The target is an archaeal molybdopterin converting factor.

Target sequence: MVRVKFFATLRSIAGKREVEIKGVKTVGELLEKLYAEFGEEFKNEIEERRMILVNGKNIDHLNGLDTELSDGDIVSIFPPAGGG

Starting minibinder sequence: NKKKKKKKRIIIFLFRFLIKNPGSAVPTTQEYLQEFTSDDDDDDEMDYLITALAYLLNRVQQQQ

In silico complex, binder last:
């Protein structure tokens, strides 16, 4: 089971600060479940641009969407940076 | 709230550390982000500060 933490505008779009997701092996699988649960607005916000940390480390410095997930992992998702 | 004030002070220190010594600050900032992002009771100010810290860390890492 993985804990997913939402930040900034994603908290409003998802309507939650956190959700628990079961049965995922990778960040990519996790995202597919999140898109199914939270819908098109959520997907459109982050599908092409986002920042994702696994236990404080950006997946761009791991294996990207193929980054493996373990039970107890905390995945933090941030929306695209604003114009600032 | 003493815990929030302490967390805010650490975040300000990490901002300065990332600016002054970017490569050296990366591991320390990652450890604190792991701690801060696991916390369940952040208010809006803390949400903003954690988000800003994560973006600055990402920018530093992209430049290395």
């Amino acid at each position: 089971m993985v804990r997913v933490k939402f930040f900034a505008t994603l908290r409003s779009i998802a309507g939650k600060r956190e959700v628990e997701i079961k049965g995922v092996k990778t960040v990519g699988e996790l995202l597919e479940k999140l898109y199914a649960e939270f819908g098109e607005e959520f997907k459109n916000e982050i599908e092409e641009r986002r920042m994702i940390l696994v236990n404080g480390k950006n997946i761009d410095h791991l294996n990207g969407l193929d980054t493996e997930l373990s039970d107890g992992d905390i995945v933090s998702i941030f929306p695209p940076a604003g114009g600032g | 709230n003493k815990k929030k004030k302490k967390k805010k002070r650490i975040i300000i220190f990490l901002f300065r550390f990332l600016i002054k010594n970017p490569g050296s600050a990366v591991p320390t900032t990652q450890e604190y982000l792991q701690e801060f992002t696991s916390d369940d009771d952040d208010d809006d100010e803390m949400d903003y500060l954690i988000t800003a810290l994560a973006y600055l860390l990402n920018r530093v890492q992209q430049q290395q």

Nothing here was measured: every structure and every effect on binding is a computed prediction.

## Mutant 1: T51Y

The T51Y mutant's affinity was estimated to be far lower than that of its parent, the starting design. In binder helix 3, Thr51 had rested against target Phe78. Tyrosine also reached target Met51 and Ala81 and hydrogen-bonded to the backbones of Pro79 and Ala81. Elsewhere, salt bridges formed with target Arg17, but contacts with Phe7 and Ala8 were lost, suggesting that the large ring displaced its neighbours.

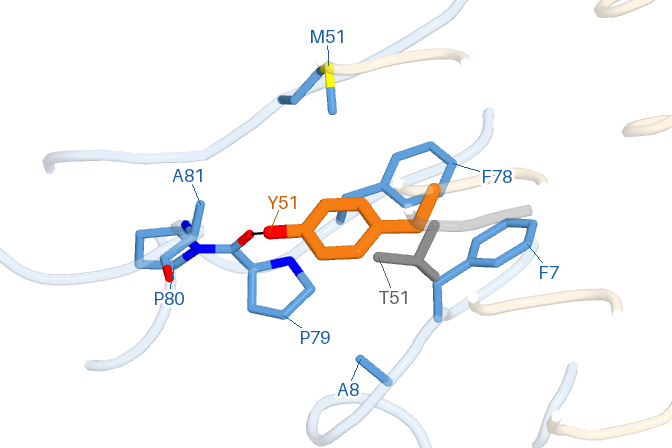
T51Y, with the old side chain gray, the new one orange, and target residues including Phe7, Met51, Phe78 and Ala81 blue. Each close-up shows one of several predicted models, with close polar atoms joined by dashes; only those that persist from model to model count as bonds in the text.

## Mutant 2: T37Q

Put simply, T37Q was predicted to make the binder stick much less tightly. In helix 2, glutamine gained hydrogen bonds to target Ser76 and the Gly56 backbone, but traded threonine's contact with target Phe7 for one with Ile74. Binder Ser38 also lost its backbone hydrogen bond to target Lys5. The added polar contacts apparently could not replace the shorter side chain's fit.

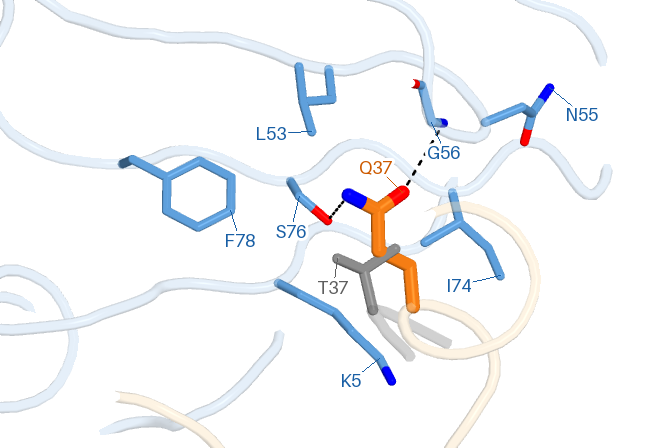
T37Q beside target Lys5, Gly56, Ile74 and Ser76.

## Mutant 3: T51P

The takeaway for T51P was that predicted binding deteriorated sharply. Threonine had touched target Phe78, whereas the mutant could not be placed reliably on the target. Proline lacks the backbone NH needed for helical hydrogen bonding, so it may have distorted helix 3.

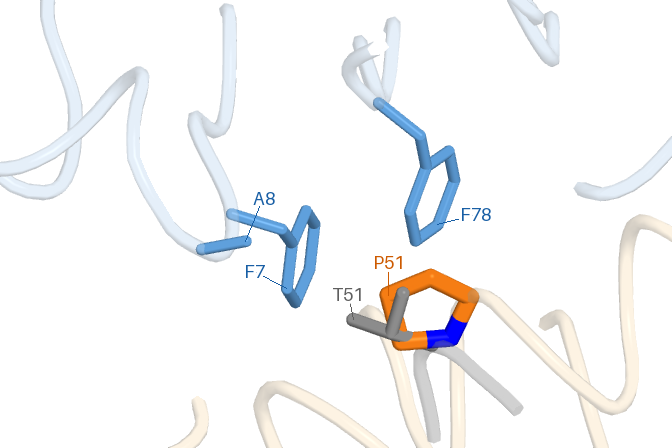
T51P with target Phe7, Ala8 and Phe78.

## Mutant 4: D43Q

D43Q seemed to diminish modelled affinity greatly. Binder Asp43, in the loop between helices 2 and 3, had only grazed target Arg17, yet the mutant had no convincing bound arrangement. So slight a contact does not explain the loss.

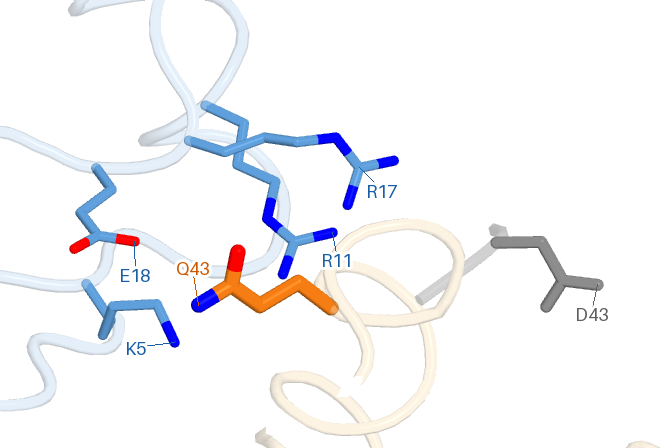
D43Q overlaid on the parent's pose, near target Lys5, Arg11, Arg17 and Glu18.

## Mutant 5: D47I

Affinity with D47I was estimated to fall far below the parent's. In helix 3, Asp47 had formed a salt bridge with target Arg11 and a hydrogen bond to the Ala8 backbone. An isoleucine side chain can make neither, and no dependable complex emerged. A branched hydrocarbon probably suited this polar site poorly.

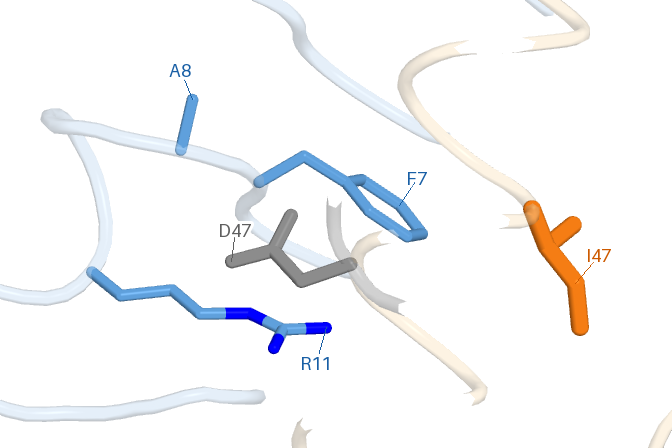
D47I superimposed on the parent's pose, with target Phe7, Ala8 and Arg11.

## Mutant 6: S38D, D40Y and A54V

Together, S38D, D40Y and A54V were predicted to make the binder stick less tightly. Asp38, ending helix 2, gained a salt bridge to target Arg3 and contact with Ile74. In the loop, Tyr40 gave up salt bridges to target Arg3 and Lys5 to lie against Lys5, Arg17 and Glu18, while binder Asp39 lost its backbone hydrogen bond to Lys5. Val54, in helix 3, added contact with target Leu53. The loss could not be assigned to any one mutation.

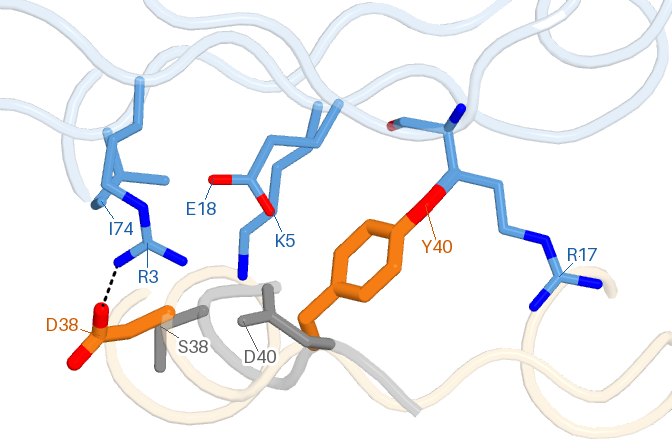
D40Y and S38D among target Arg3, Lys5, Arg17, Glu18 and Ile74.

## Mutant 7: D47S

For D47S, the takeaway was that predicted binding improved. Serine lost the salt bridge to target Arg11, but still lay against that residue and kept the hydrogen bond to the Ala8 backbone. New contacts joined binder Leu33 to target Leu53, binder Tyr48 to target Ala8, and binder Asp42 to target Arg11. Read alongside D47I, this suggested that a small hydrogen-bonding group mattered more than charge. This mutant became the parent.

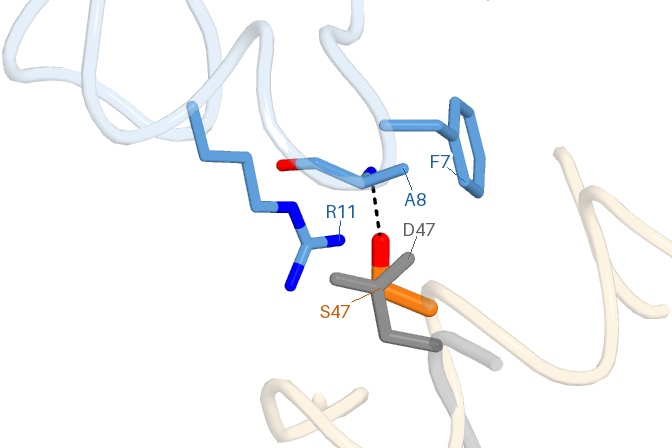
D47S beside target Phe7, Ala8 and Arg11.

## Mutant 8: D42V

D42V appeared to enhance computed affinity over the new parent. This loop position kept its backbone hydrogen bond with target Arg11 and lost the one with Arg17, which now formed a salt bridge with binder Asp44. Removing one charge from a run of aspartates may have let the loop settle more comfortably. D42V was carried forward with D47S.

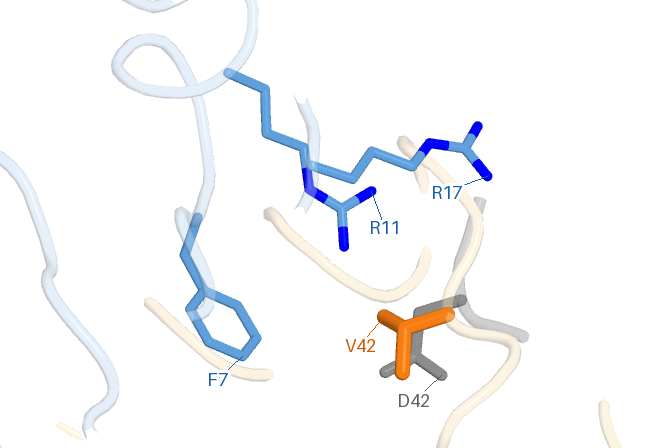
D42V with target Phe7, Arg11 and Arg17.

## Mutant 9: Q30M, L33K and D40I

The mutant combining Q30M, L33K and D40I had an estimated affinity far below the parent's. In helix 2, Met30 lost glutamine's hydrogen bond to the target Gly56 backbone, and Lys33 lost leucine's hydrophobic contact with target Leu53. In the loop, Ile40 merely brushed target Lys5, where aspartate had paired with Arg3 and Lys5. Binder Thr37 also let go of target Lys5 and Phe7. Loosening of helix 2 was a plausible cause, although the mutations were not tested separately.

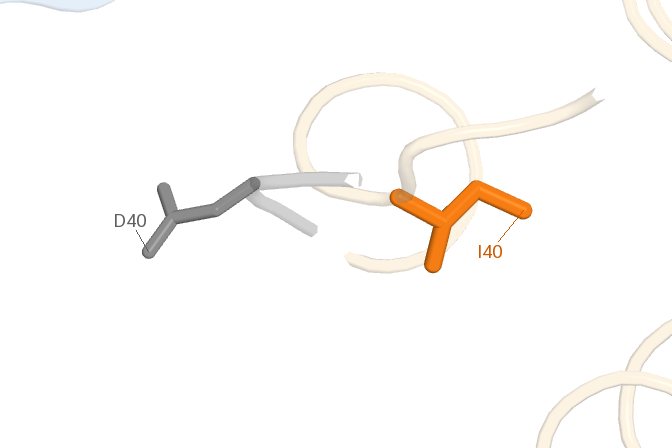
D40I, with the parent laid onto the mutant's pose and no target residue near enough to draw.

## Mutant 10: D43Y, I50Y and Y55V

In short, D43Y, I50Y and Y55V were predicted to make the binder hold on far less tightly. In the parent, loop residue Asp43 had made a backbone hydrogen bond with target Arg11. In helix 3, Ile50 had touched target Phe7, while Tyr55 had covered target Met51, Pro80 and Ala81 and hydrogen-bonded to the Pro79 backbone. The mutant's placement was too uncertain to read contacts from. Crowding at position 50, lost packing at 55 or an altered loop could each have contributed.

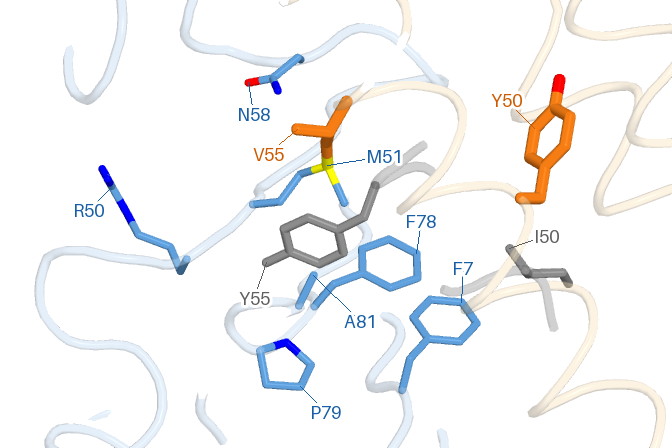
Y55V and I50Y with target residues including Phe7, Met51, Phe78, Pro79 and Ala81.

## Mutant 11: Q34S

The upshot of Q34S was that predicted binding held about steady. In helix 2, Gln34 had leaned on target Asn55 and Gly56, whereas serine hydrogen-bonded to the Asn55 backbone. One interaction seemingly compensated for the other, and the parent was retained.

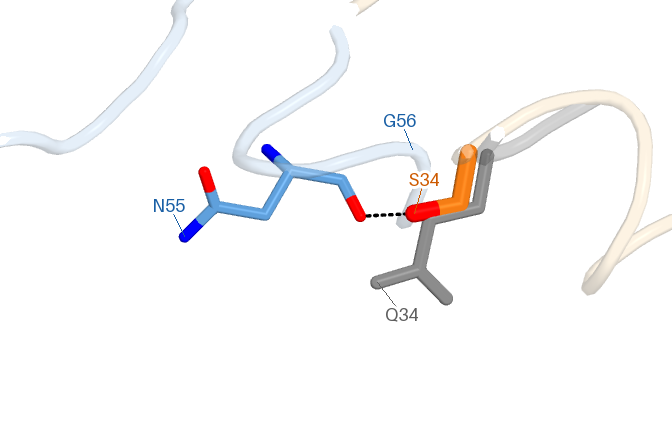
Q34S next to target Asn55 and Gly56.

## Mutant 12: D40R

D40R seemed to leave modelled affinity essentially intact. Reversing this loop charge removed the salt bridges to target Arg3 and Lys5 and set arginine against the similarly charged Arg3. Those bridges probably contributed little overall, as is common when water competes for charged groups. The mutation was not kept.

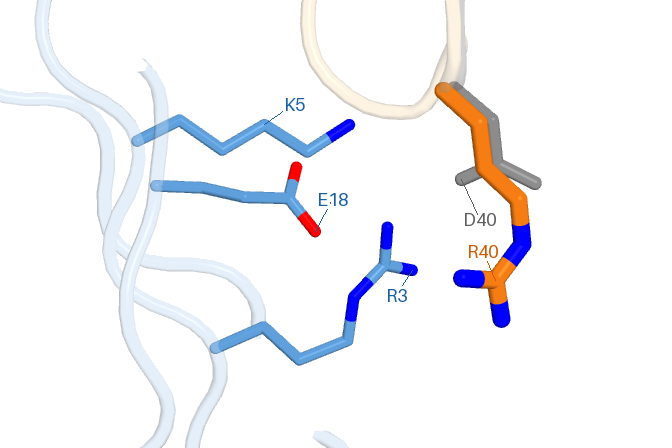
D40R near target Arg3, Lys5 and Glu18.

## Mutant 13: T51S

The T51S mutant's affinity was estimated to be close to the parent's. Without threonine's methyl group, serine still touched target Phe78 but no longer Ala8. Meanwhile, binder Ser47 gained contact with target Phe7, and binder Ile50 with target Phe78. Given the tyrosine and proline results, this site appeared to need a small residue compatible with a helix. The parent kept Thr51.

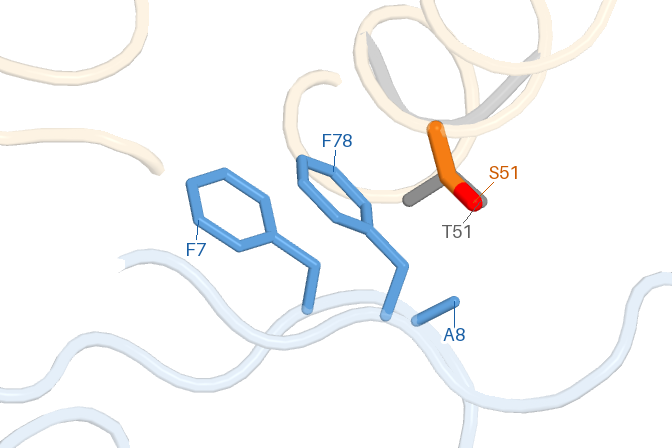
T51S with target Phe7, Ala8 and Phe78.

## Mutant 14: A54M

Put simply, A54M was expected to make the binder stick less tightly. Alanine in helix 3 had touched only target Phe78, while methionine also reached Met51 and Leu53. In helix 2, however, Leu33 and Gln34 lost their contacts with target Leu53 and Asn55, and binder Thr37 switched its backbone hydrogen bond from target Lys5 to Ser76. The longer side chain may have competed with helix 2 for space.

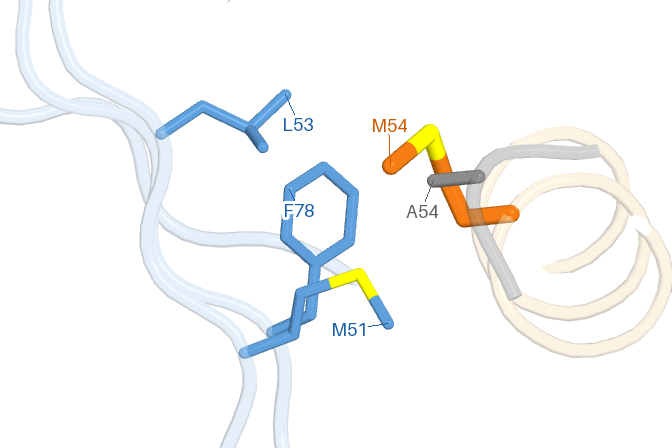
A54M beside target Met51, Leu53 and Phe78.

## Mutant 15: Q30H

The takeaway for Q30H was a steep decline in predicted binding. Histidine lay against target Lys57 and gave up glutamine's hydrogen bond to the Gly56 backbone, although binder Leu33 gained contact with Gly56. That bond, also missing in the mutant containing Q30M, may have helped anchor helix 2.

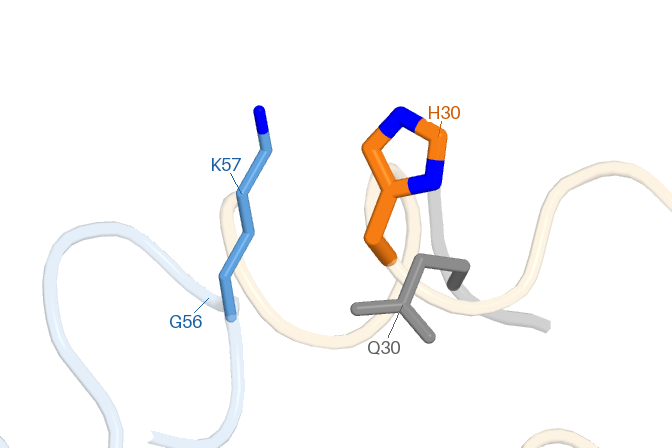
Q30H next to target Gly56 and Lys57.

## Mutant 16: T28I, Q34S and V42I

T28I, Q34S and V42I together seemed to enhance computed affinity. Position 28, in helix 2, had no lasting target contact before or after, and Ser34 again hydrogen-bonded to the target Asn55 backbone. In the loop, Ile42 retained the backbone hydrogen bond with target Arg11 and newly reached Phe7. Binder Ile50 gained contact with target Phe78, while binder Asp40 lost its bridge to target Lys5. Since Q34S alone had changed little, the added packing at position 42 was a plausible explanation, but it was not isolated. All three mutations were kept.

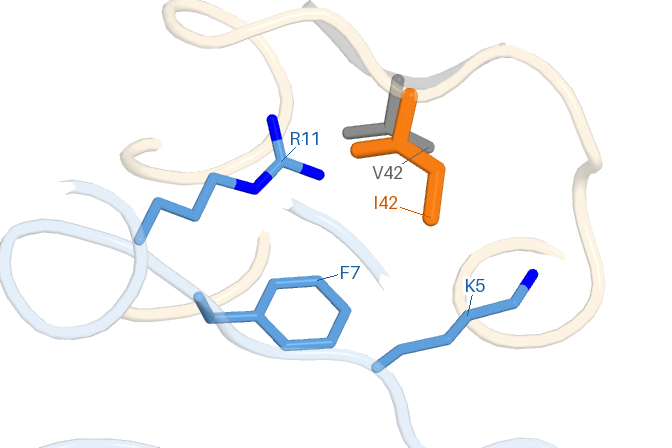
V42I with target Lys5, Phe7 and Arg11.

## The resulting design and the target's preferences

Mutant 16 was the best design overall, with predicted binding far stronger than at the start. It differed from the starting design by T28I, Q34S, D42I and D47S.

Final sequence: NKKKKKKKRIIIFLFRFLIKNPGSAVPITQEYLSEFTSDDDIDDEMSYLITALAYLLNRVQQQQ

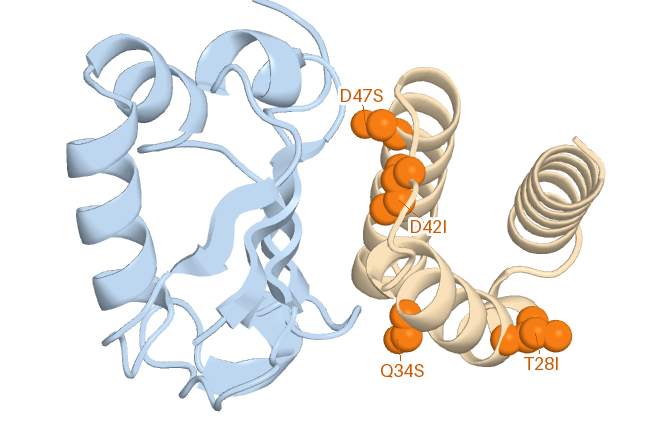
The whole final complex, with the target pale blue, the binder pale orange and side chains that differ from the start as orange spheres.

The predictions favored close hydrophobic packing around target Phe7 and Phe78, supplied by binder Thr37, Ile42, Ile50, Thr51 and Ala54. Binder Leu33 and Tyr55 extended this surface onto target Leu53 and Met51, though both were changed only in combinations. Compact side chains were preferred at its centre: threonine at 37, threonine or serine at 51, and alanine at 54.

Around this patch, the predictions favored polar side chains that met the target's backbone, notably binder Gln30 at target Gly56 and binder Ser47 at target Ala8. Position 34 accepted glutamine or serine. Binder residues 37 to 39 held target Lys5 through backbone hydrogen bonds, and the loop did best with a branched hydrophobic residue at 42 and aspartate retained at 43, while the charge at 40 mattered little.

The changes to avoid were proline at 51, isoleucine at 47, histidine at 30, and added bulk at 37, 51 or 54, where larger side chains gained contacts of their own but cost their neighbours others and lowered predicted affinity.